# Fitting an antibody Fv to a calcium-binding protein

An aspartate sits in a loop between helices of the target, a calcium-binding protein, at a site where acidic side chains mix with methionines, isoleucines and tyrosines.

Target: MTERDEEREERIKMEIIVDAYTQDEQAMGWHIYLEEMMDFPFEVRCIDEQEVSPLEEGETVRVIGKPSSEPSLRQQFVTIEWNDREFGVPLSQLEPVEASADTEQAVADWHYWLER

Starting Fv: VH: QVQLPESGPRLVKPSETLSLTCSVSGESVFGPNQYWTWIRQHPGKGLEWIGNIDVKGNTDYSPSLKTRLTISIDTSKNQFYLRLNSATAADTAVYYCARLNPLLRKKKGFIFRKIVWGQGTTVTVSS VL: DIVMTQSPLSLPVTPGEPASISCRSSQSLYYSNIINLVDWYLQKPGQSPQLLIYLSTMRRSGVPDRFSGSGSGTYFTLKISRVEAEDVGVYYCMQKRQLPLTFGQGTKVEIK

Computed backbone of the complex, before any changes:
């Protein structure tokens, strides 16, 4: 259970989901924020194995973008480069490895949101 | 939810100053990147952007109105204002205030999310 | 300035039939993925403009799902799958890529 973080709460309210009143509008707000703040490309480590993803815990891969698929409040995908191929994996299973401050903030904000 | 009621005189004489007030209420207002905006609609015609102001007082004005136009803000009263000098019949319109919420941007340009509009107030410029 | 051009400018409709309005921009409004910086408004008689669709495809809360927006780059479409009597009014597209904000000329939708 993540403790309340007033700075993240303010950022969510004023920047991420501002003027968004439905789940779809809020999900789009998150999609825009995540795509704009993450500095592609960056490296990540898989911290959680999920059925929708081929990644195994501990694997390091490179995130190269955010896909066109419709976002949701519980699932946001990123595009990884893996074995010379590209495909989407859940951001929820990933943790940045020495990424920019903006990228680390964005990913941490998403993990915070999921655990609320 | 943000509300943006407009108020001011509905009749203005030619050559006088058109003055309007937008009273702002609701959550998530007067953020550092928000733009407070005037837009108008002439009778039987389309919509025209007039100008913006941010909470620091920085303005952007429509080039066609710039020489007559002043937009100002008073965050202590939760209001921003439109003043258009030397009014003519061409200034007869419905005037709307609006809030522009920019995308969080690391890039150049003016890119906005959803725009929130007031209800509009009709101003007639006539003798 | 980005010029927004709507077609048609007048659209007589029969209730229950589909309707389609197009909007062309003089510059690309593409932002990323499915996001394009164009909004659609409906102004019903005697009322202020009401947001229907923002960012090309997002329905505002409370807008019926018979309204849909699509398009990318410089060409955008608003569709009404089954027109109802309450849908009459003037529809506007608007670009929000840059200042000045600019609007299409409007499409007047009215019952035949």
């Amino acid at each position: 259970m993540t403790e309340r973080d007033e700075e993240r709460e303010e950022r969510i309210k004023m920047e991420i989901i501002v003027d968004a009143y439905t789940q779809d509008e809020q999900a789009m707000g998150w999609h825009i924020y995540l795509e704009e703040m993450m500095d592609f490309p960056f490296e990540v480590r898989c911290i959680d194995e999920q059925e929708v993803s081929p990644l195994e815990e501990g694997e390091t891969v490179r995130v190269i973008g955010k896909p066109s698929s419709e976002p949701s409040l519980r699932q946001q995908f990123v595009t990884i480069e893996w074995n010379d191929r590209e495909f989407g994996v859940p951001l929820s299973q990933l943790e940045p490895v020495e990424a920019s401050a903006d990228t680390e903030q964005a990913v941490a904000d998403w993990h915070y949101w999921l655990e609320r | 939810q943000v509300q943006l009621p407009e108020s001011g005189p509905r009749l203005v004489k030619p050559s006088e100053t058109l003055s309007l007030t937008c009273s702002v209420s609701g959550e998530s207002v007067f953020g550092p990147n928000q733009y407070w905006t005037w837009i108008r609609q002439h009778p039987g015609k389309g919509l025209e952007w007039i100008g913006n102001i941010d909470v620091k007082g920085n303005t952007d004005y429509s080039p066609s109105l710039k020489t007559r136009l002043t937009i100002s803000i008073d965050t202590s009263k939760n209001q921003f204002y439109l003043r258009l000098n030397s009014a003519t019949a061409a200034d007869t319109a419905v005037y709307y205030c609006a809030r522009l919420n920019p995308l969080l941007r690391k890039k150049k340009g003016f890119i906005f999310r959803k725009i929130v509009w007031g209800q509009g107030t009709t101003v007639t410029v006539s003798s | 300035d980005i010029v927004m051009t709507q077609s048609p400018l007048s659209l007589p409709v029969t209730p229950g039939e589909p309707a389609s309005i197009s909007c062309r921009s003089s510059q690309s409004l593409y932002y990323s993925n499915i996001i394009n910086l164009v909004d659609w408004y409906l102004q019903k008689p005697g009322q202020s403009p009401q947001l229907l669709i923002y960012l090309s495809t997002m329905r505002r809360s409370g807008v019926p799902d018979r309204f849909s927006g699509s398009g990318s780059g410089t060409y955008f479409t608003l569709k009404i799958s089954r027109v109802e009597a309450e849908d009459v009014g003037v529809y506007y597209c608007m670009q929000k890529r840059q200042l000045p904000l600019t609007f299409g000329q409007g499409t007047k939708v009215e019952i035949k």

Nothing here is measured: structures and binding effects alike are computational predictions. Numbering is sequential along each chain. Binder residues carry the label VH or VL, while unlabelled residues, such as that aspartate, D19, belong to the target. Each mutant is built on and compared with the reference, the best design so far.

## 1. VH Q34→W + VL N33→S + VL R60→Q

Problem: Before this mutant goes on the order sheet, is it predicted to hurt binding?

Solution: No, it is predicted to help, and it becomes the reference. In CDR-H1, VH W34 rests against M14, which the glutamine only grazes. In CDR-L1, VL S33 keeps the asparagine's hydrogen bond to E35 and trades contacts with S68 and the K66 backbone for a hydrogen bond to H31. VL Q60, like the arginine, hardly reaches E25. A large ring suits methionine, but no single mutation can be credited.

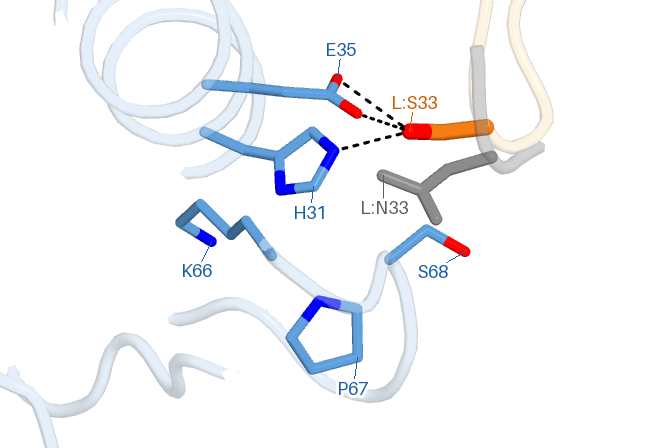
VL N33→S near H31, E35, K66 and S68, with the old side chain gray, the new one orange and target residues blue. Throughout, dashed lines are the polar contacts of just the one model drawn; the discussion ignores those that don't recur across predictions.

## 2. VL S61→V

Problem: Does this mutation reduce how well the binder is expected to hold the target?

Solution: No, the predicted hold is about the same. In CDR-L2, the serine skims Y21, T22 and E25, whereas valine settles against Y21 and T22. The added packing brings no evident benefit, so the reference stays.

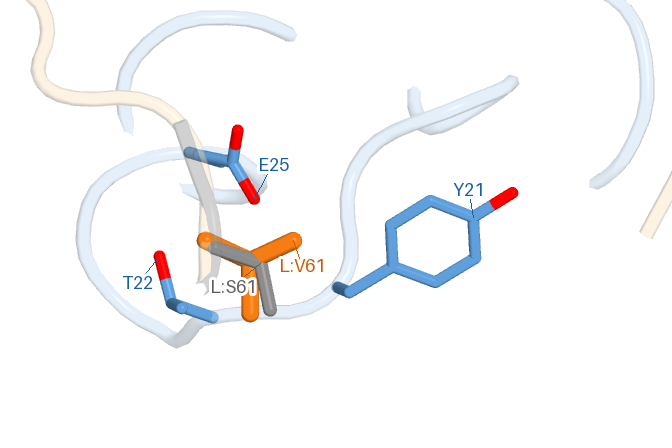
VL S61→V beside Y21, T22 and E25.

## 3. VL Y54→R

Problem: Should this mutation be avoided?

Solution: Yes, predicted binding drops sharply, and the tyrosine stays. This framework residue lies against E25 and hydrogen-bonds to it. Arginine might seem a natural partner for glutamate, but the mutant cannot be placed reliably, so its contacts are unknown. Losing the ring's fit is one possible cause.

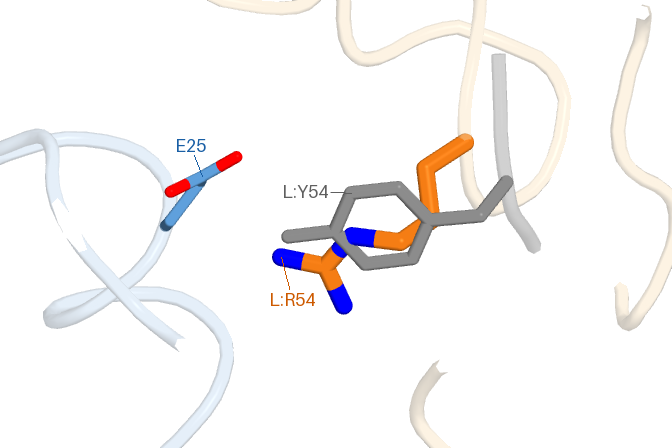
VL Y54→R beside E25.

## 4. VH L104→M + VL I35→F + VL S61→Y

Problem: Is predicted binding diminished in this mutant?

Solution: No, it is essentially unchanged, and the reference stands. In CDR-H3, VH M104 contacts E15 and M37 in place of the leucine's I32 and E36. VL F35 keeps I32 but loses M28, and VL Y61 leans on Y21, which the serine only skims. Gains and losses may cancel.

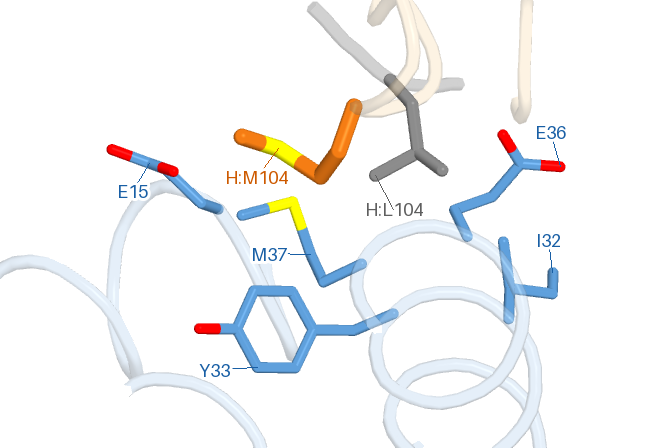
VH L104→M among E15, I32, E36 and M37.

## 5. VH L103→M + VH L104→Y + VH R113→H

Problem: What is the predicted consequence for binding?

Solution: Decline. Within CDR-H3, VH M103 shifts from I32 to I16 and G29, and VH Y104 from I32 and E36 to Y33 and M37. VH H113 makes only glancing contacts, giving up the arginine's hydrogen bonds to the E15 and I16 backbone. That loss is a plausible cause, though it is not isolated here. None of the mutations is kept.

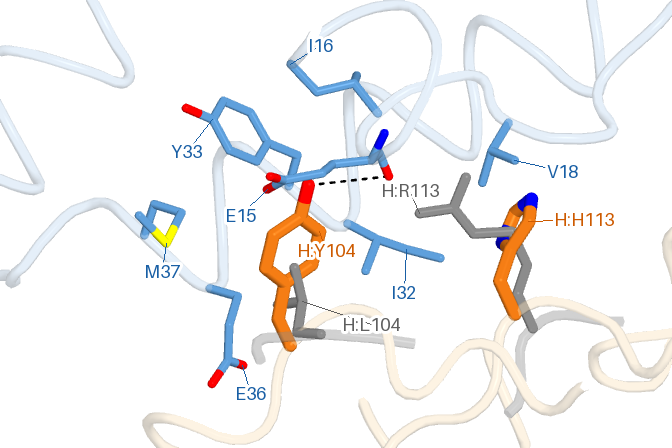
VH R113→H + VH L104→Y near E15, I16, I32, Y33 and M37.

## 6. VH K114→I

Problem: In which direction is affinity predicted to shift?

Solution: Downward, and by a lot. The CDR-H3 lysine forms a salt bridge with E25, lies along D19 and hydrogen-bonds to its backbone. Isoleucine, uncharged and without a side-chain donor, finds no lasting contact, and the bond from VL Y54 to E25 also disappears. This acidic spot appears to need the lysine, which stays.

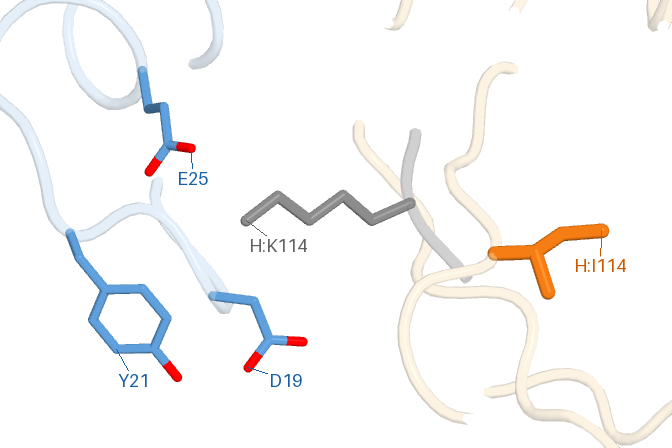
VH K114→I near D19, Y21 and E25.

## 7. VH R113→W

Problem: Before ordering this mutant, should we expect it to hurt binding?

Solution: Yes, predicted binding suffers, and the reference is unchanged. Tryptophan spreads over V18, E25, M28, G29 and I32 and hydrogen-bonds to the V18 backbone, but the arginine's bonds to the E15 and I16 backbone are gone. Broad packing apparently cannot replace a positive hydrogen-bond donor at the end of that helix.

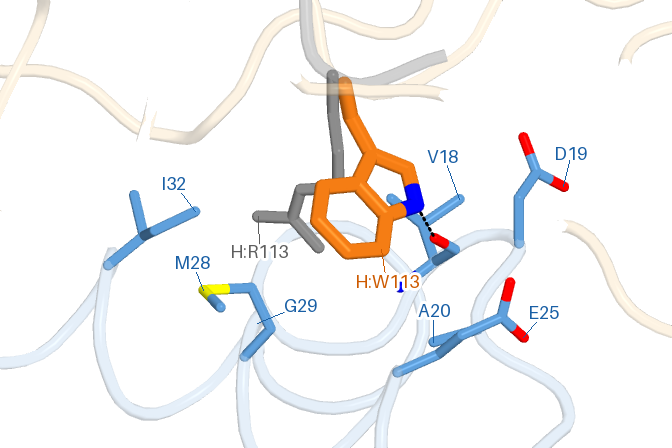
VH R113→W among V18, E25, M28, G29 and I32.

## 8. VH R99→Y

Problem: Does this mutation loosen the binder's modelled hold on the target?

Solution: Yes, the modelled hold is reduced, so the arginine remains. At the base of CDR-H3, its salt bridge with D19 becomes a hydrogen bond from tyrosine. The partner is the same, which suggests that the charge itself matters.

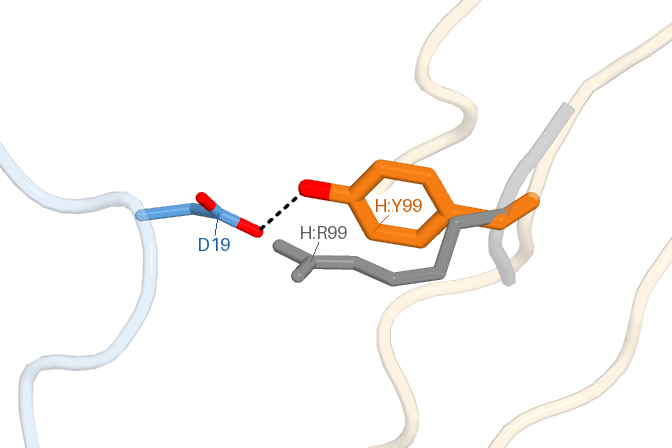
VH R99→Y beside D19.

## 9. VH N101→Y + VH R113→L + VL I34→V

Problem: Is this a combination to avoid?

Solution: Yes, computed binding falls steeply, and it is discarded. In CDR-H3, VH Y101 gains packing with M14, E15 and V18 and a hydrogen bond to the M14 backbone, where the asparagine only brushes V18 and D19. However, VH L113 exchanges the arginine's backbone bonds for contact with A20, and the smaller VL V34 loses M28. The blame cannot be divided, though the result fits the other replacements of VH R113.

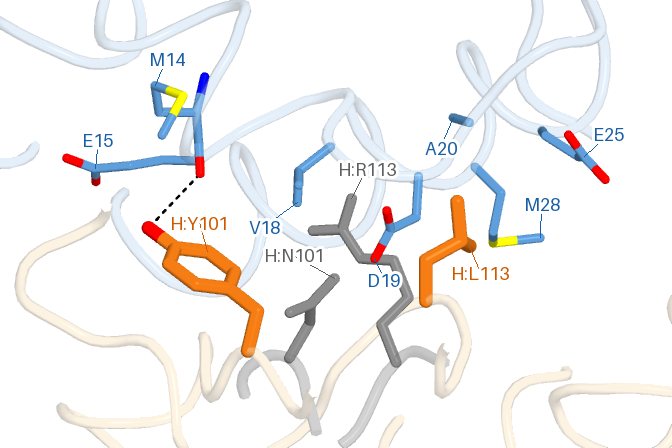
VH R113→L + VH N101→Y near M14, E15, V18, D19 and A20.

## 10. VH K114→F

Problem: Is binding expected to be diminished in this mutant?

Solution: Yes, predicted binding is greatly diminished, and the reference stands. No trustworthy pose emerges, so the new contacts cannot be read. Like isoleucine, phenylalanine lacks the charged group that links lysine to E25 and the D19 backbone, a likely reason for both results.

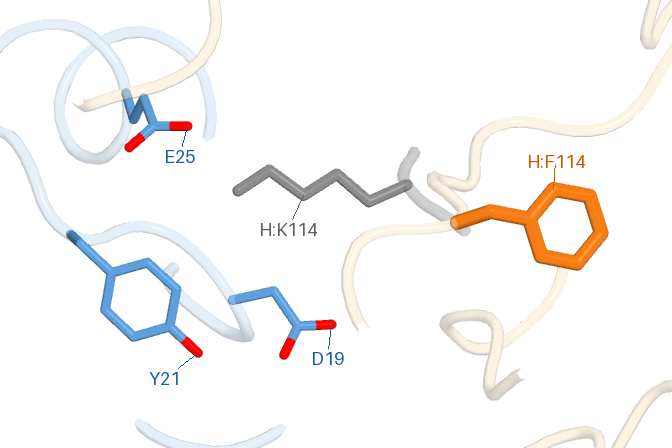
VH K114→F near D19, Y21 and E25, with the mutant overlaid on the reference pose.

## 11. VH R99→N + VH K107→H + VL Y31→N

Problem: What verdict describes the predicted effect on binding?

Solution: Decline. VH H107 adds a hydrogen bond to E36 while keeping the lysine's packing there. But VH N99 loses the salt bridge to D19, VL N31 loses the hydrogen bond to E36, and the neighbouring CDR-L1 bonds from VL S32 to E35 and VL S33 to H31 vanish. The asparagines may simply be too short. Nothing is carried forward.

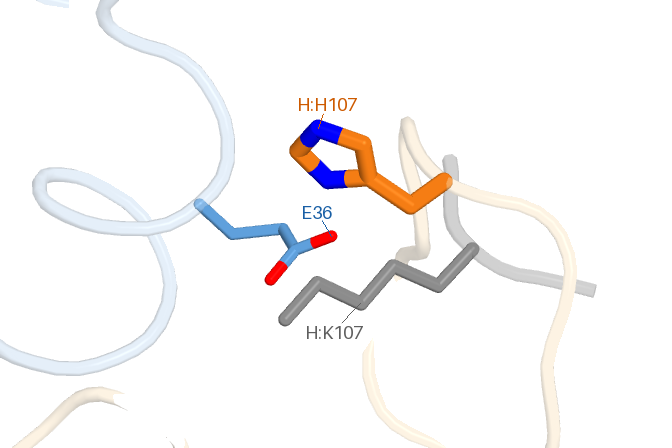
VH K107→H beside E36.

## 12. VH L104→S

Problem: Which way does this mutation move predicted affinity?

Solution: Upward; affinity likely rises, and this mutant becomes the reference. Serine gives up the leucine's contact with I32 but stays against E36. Meanwhile VH R105 gains a salt bridge with E15, VL Y31 packs against E36, and VH E27 no longer sits near the like-charged D19. A small polar residue may let CDR-H3 settle better, an option that the bulkier methionine and tyrosine would not offer.

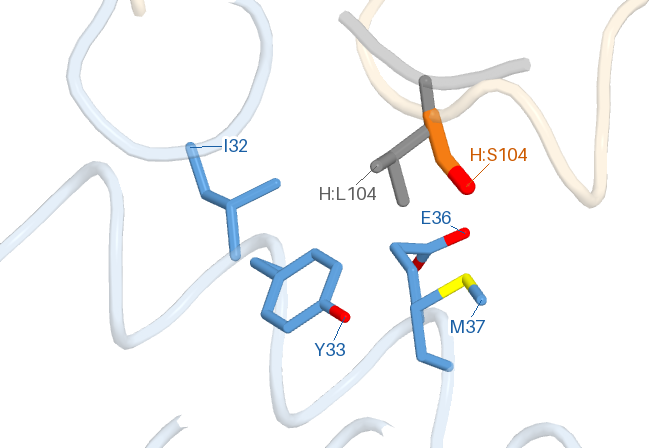
VH L104→S among I32, Y33, E36 and M37.

## 13. VL M58→V

Problem: Before it joins the order sheet, does this mutation hurt predicted binding?

Solution: No, it helps in the prediction, and the mutant is the new reference. In CDR-L2, valine keeps the methionine's contacts with E25 and M28 and drops D24. New packing appears elsewhere: VH R105 with M37, VL I34 with H31, and VL S61 with Y21. The compact side chain may allow a closer overall fit.

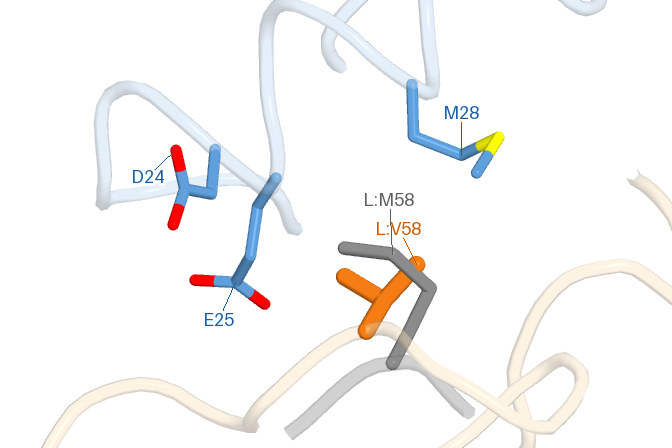
VL M58→V near D24, E25 and M28.

## 14. VL S33→E + VL I34→F + VL I35→L

Problem: Do these mutations reduce the binder's predicted hold?

Solution: Yes, the predicted hold is much reduced, and the reference stays. In CDR-L1, VL E33 loses the serine's bonds to H31 and E35, making a backbone hydrogen bond with S68 instead. VL F34 retains S68 but loses M28, H31 and P71, while VL L35 swaps H31 for M28. VL S32 also lets go of E35. Added bulk and a negative charge near E35 may together dislodge the loop.

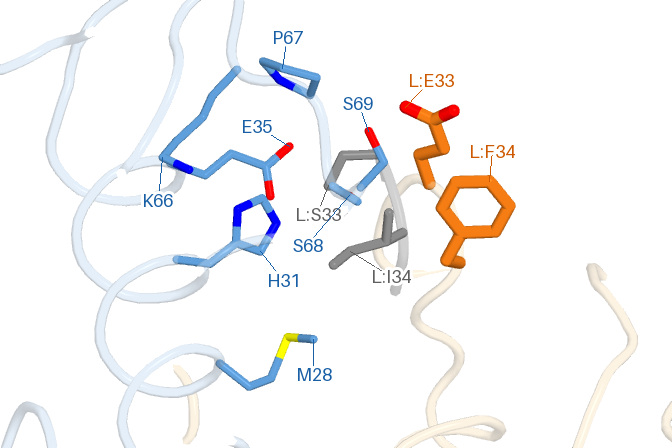
VL I34→F + VL S33→E near M28, H31, E35 and S68.

## What the target wants

The best design is mutant 13, which carries VH Q34→W + VH L104→S + VL N33→S + VL M58→V + VL R60→Q. It is predicted to bind far better than the start, and its interface is modelled with confidence.

Final Fv: VH: QVQLPESGPRLVKPSETLSLTCSVSGESVFGPNWYWTWIRQHPGKGLEWIGNIDVKGNTDYSPSLKTRLTISIDTSKNQFYLRLNSATAADTAVYYCARLNPLSRKKKGFIFRKIVWGQGTTVTVSS VL: DIVMTQSPLSLPVTPGEPASISCRSSQSLYYSSIINLVDWYLQKPGQSPQLLIYLSTVRQSGVPDRFSGSGSGTYFTLKISRVEAEDVGVYYCMQKRQLPLTFGQGTKVEIK

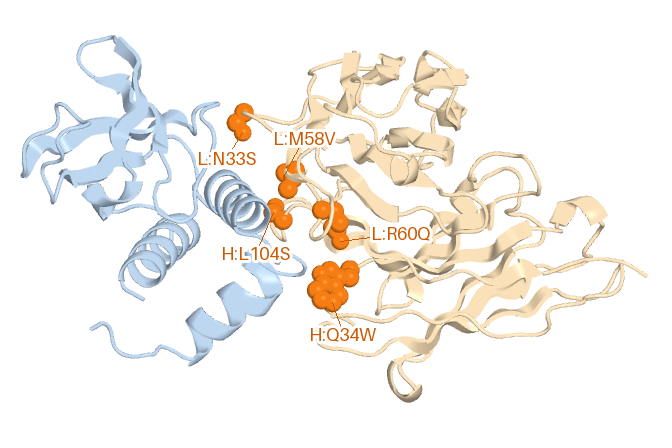
The final complex, with the target pale blue, the binder pale orange and side chains that differ from the start as orange spheres.

The predictions favor positive, hydrogen-bonding side chains in CDR-H3: VH K114 for E25 and the D19 backbone, VH R99 for D19, and VH R113 for the E15 and I16 backbone. VH R105 and VH K106 add salt bridges, though neither is tested by mutation. E25 also appears to prefer the tyrosine of VL Y54.

Around this core, they favor small side chains at VH S104 and VL V58. With less certainty, since the evidence comes from combined mutations, they favor the aromatic VH W34 against M14, hydrogen-bonding VL Y31 and VL S33 facing H31, E35 and E36, and the branched, hydrophobic VL I34 against M28.

They argue against trading the core's charged contacts for hydrophobic bulk, crowding CDR-L1 with larger or acidic residues, and assuming that an arginine will help wherever the target is acidic.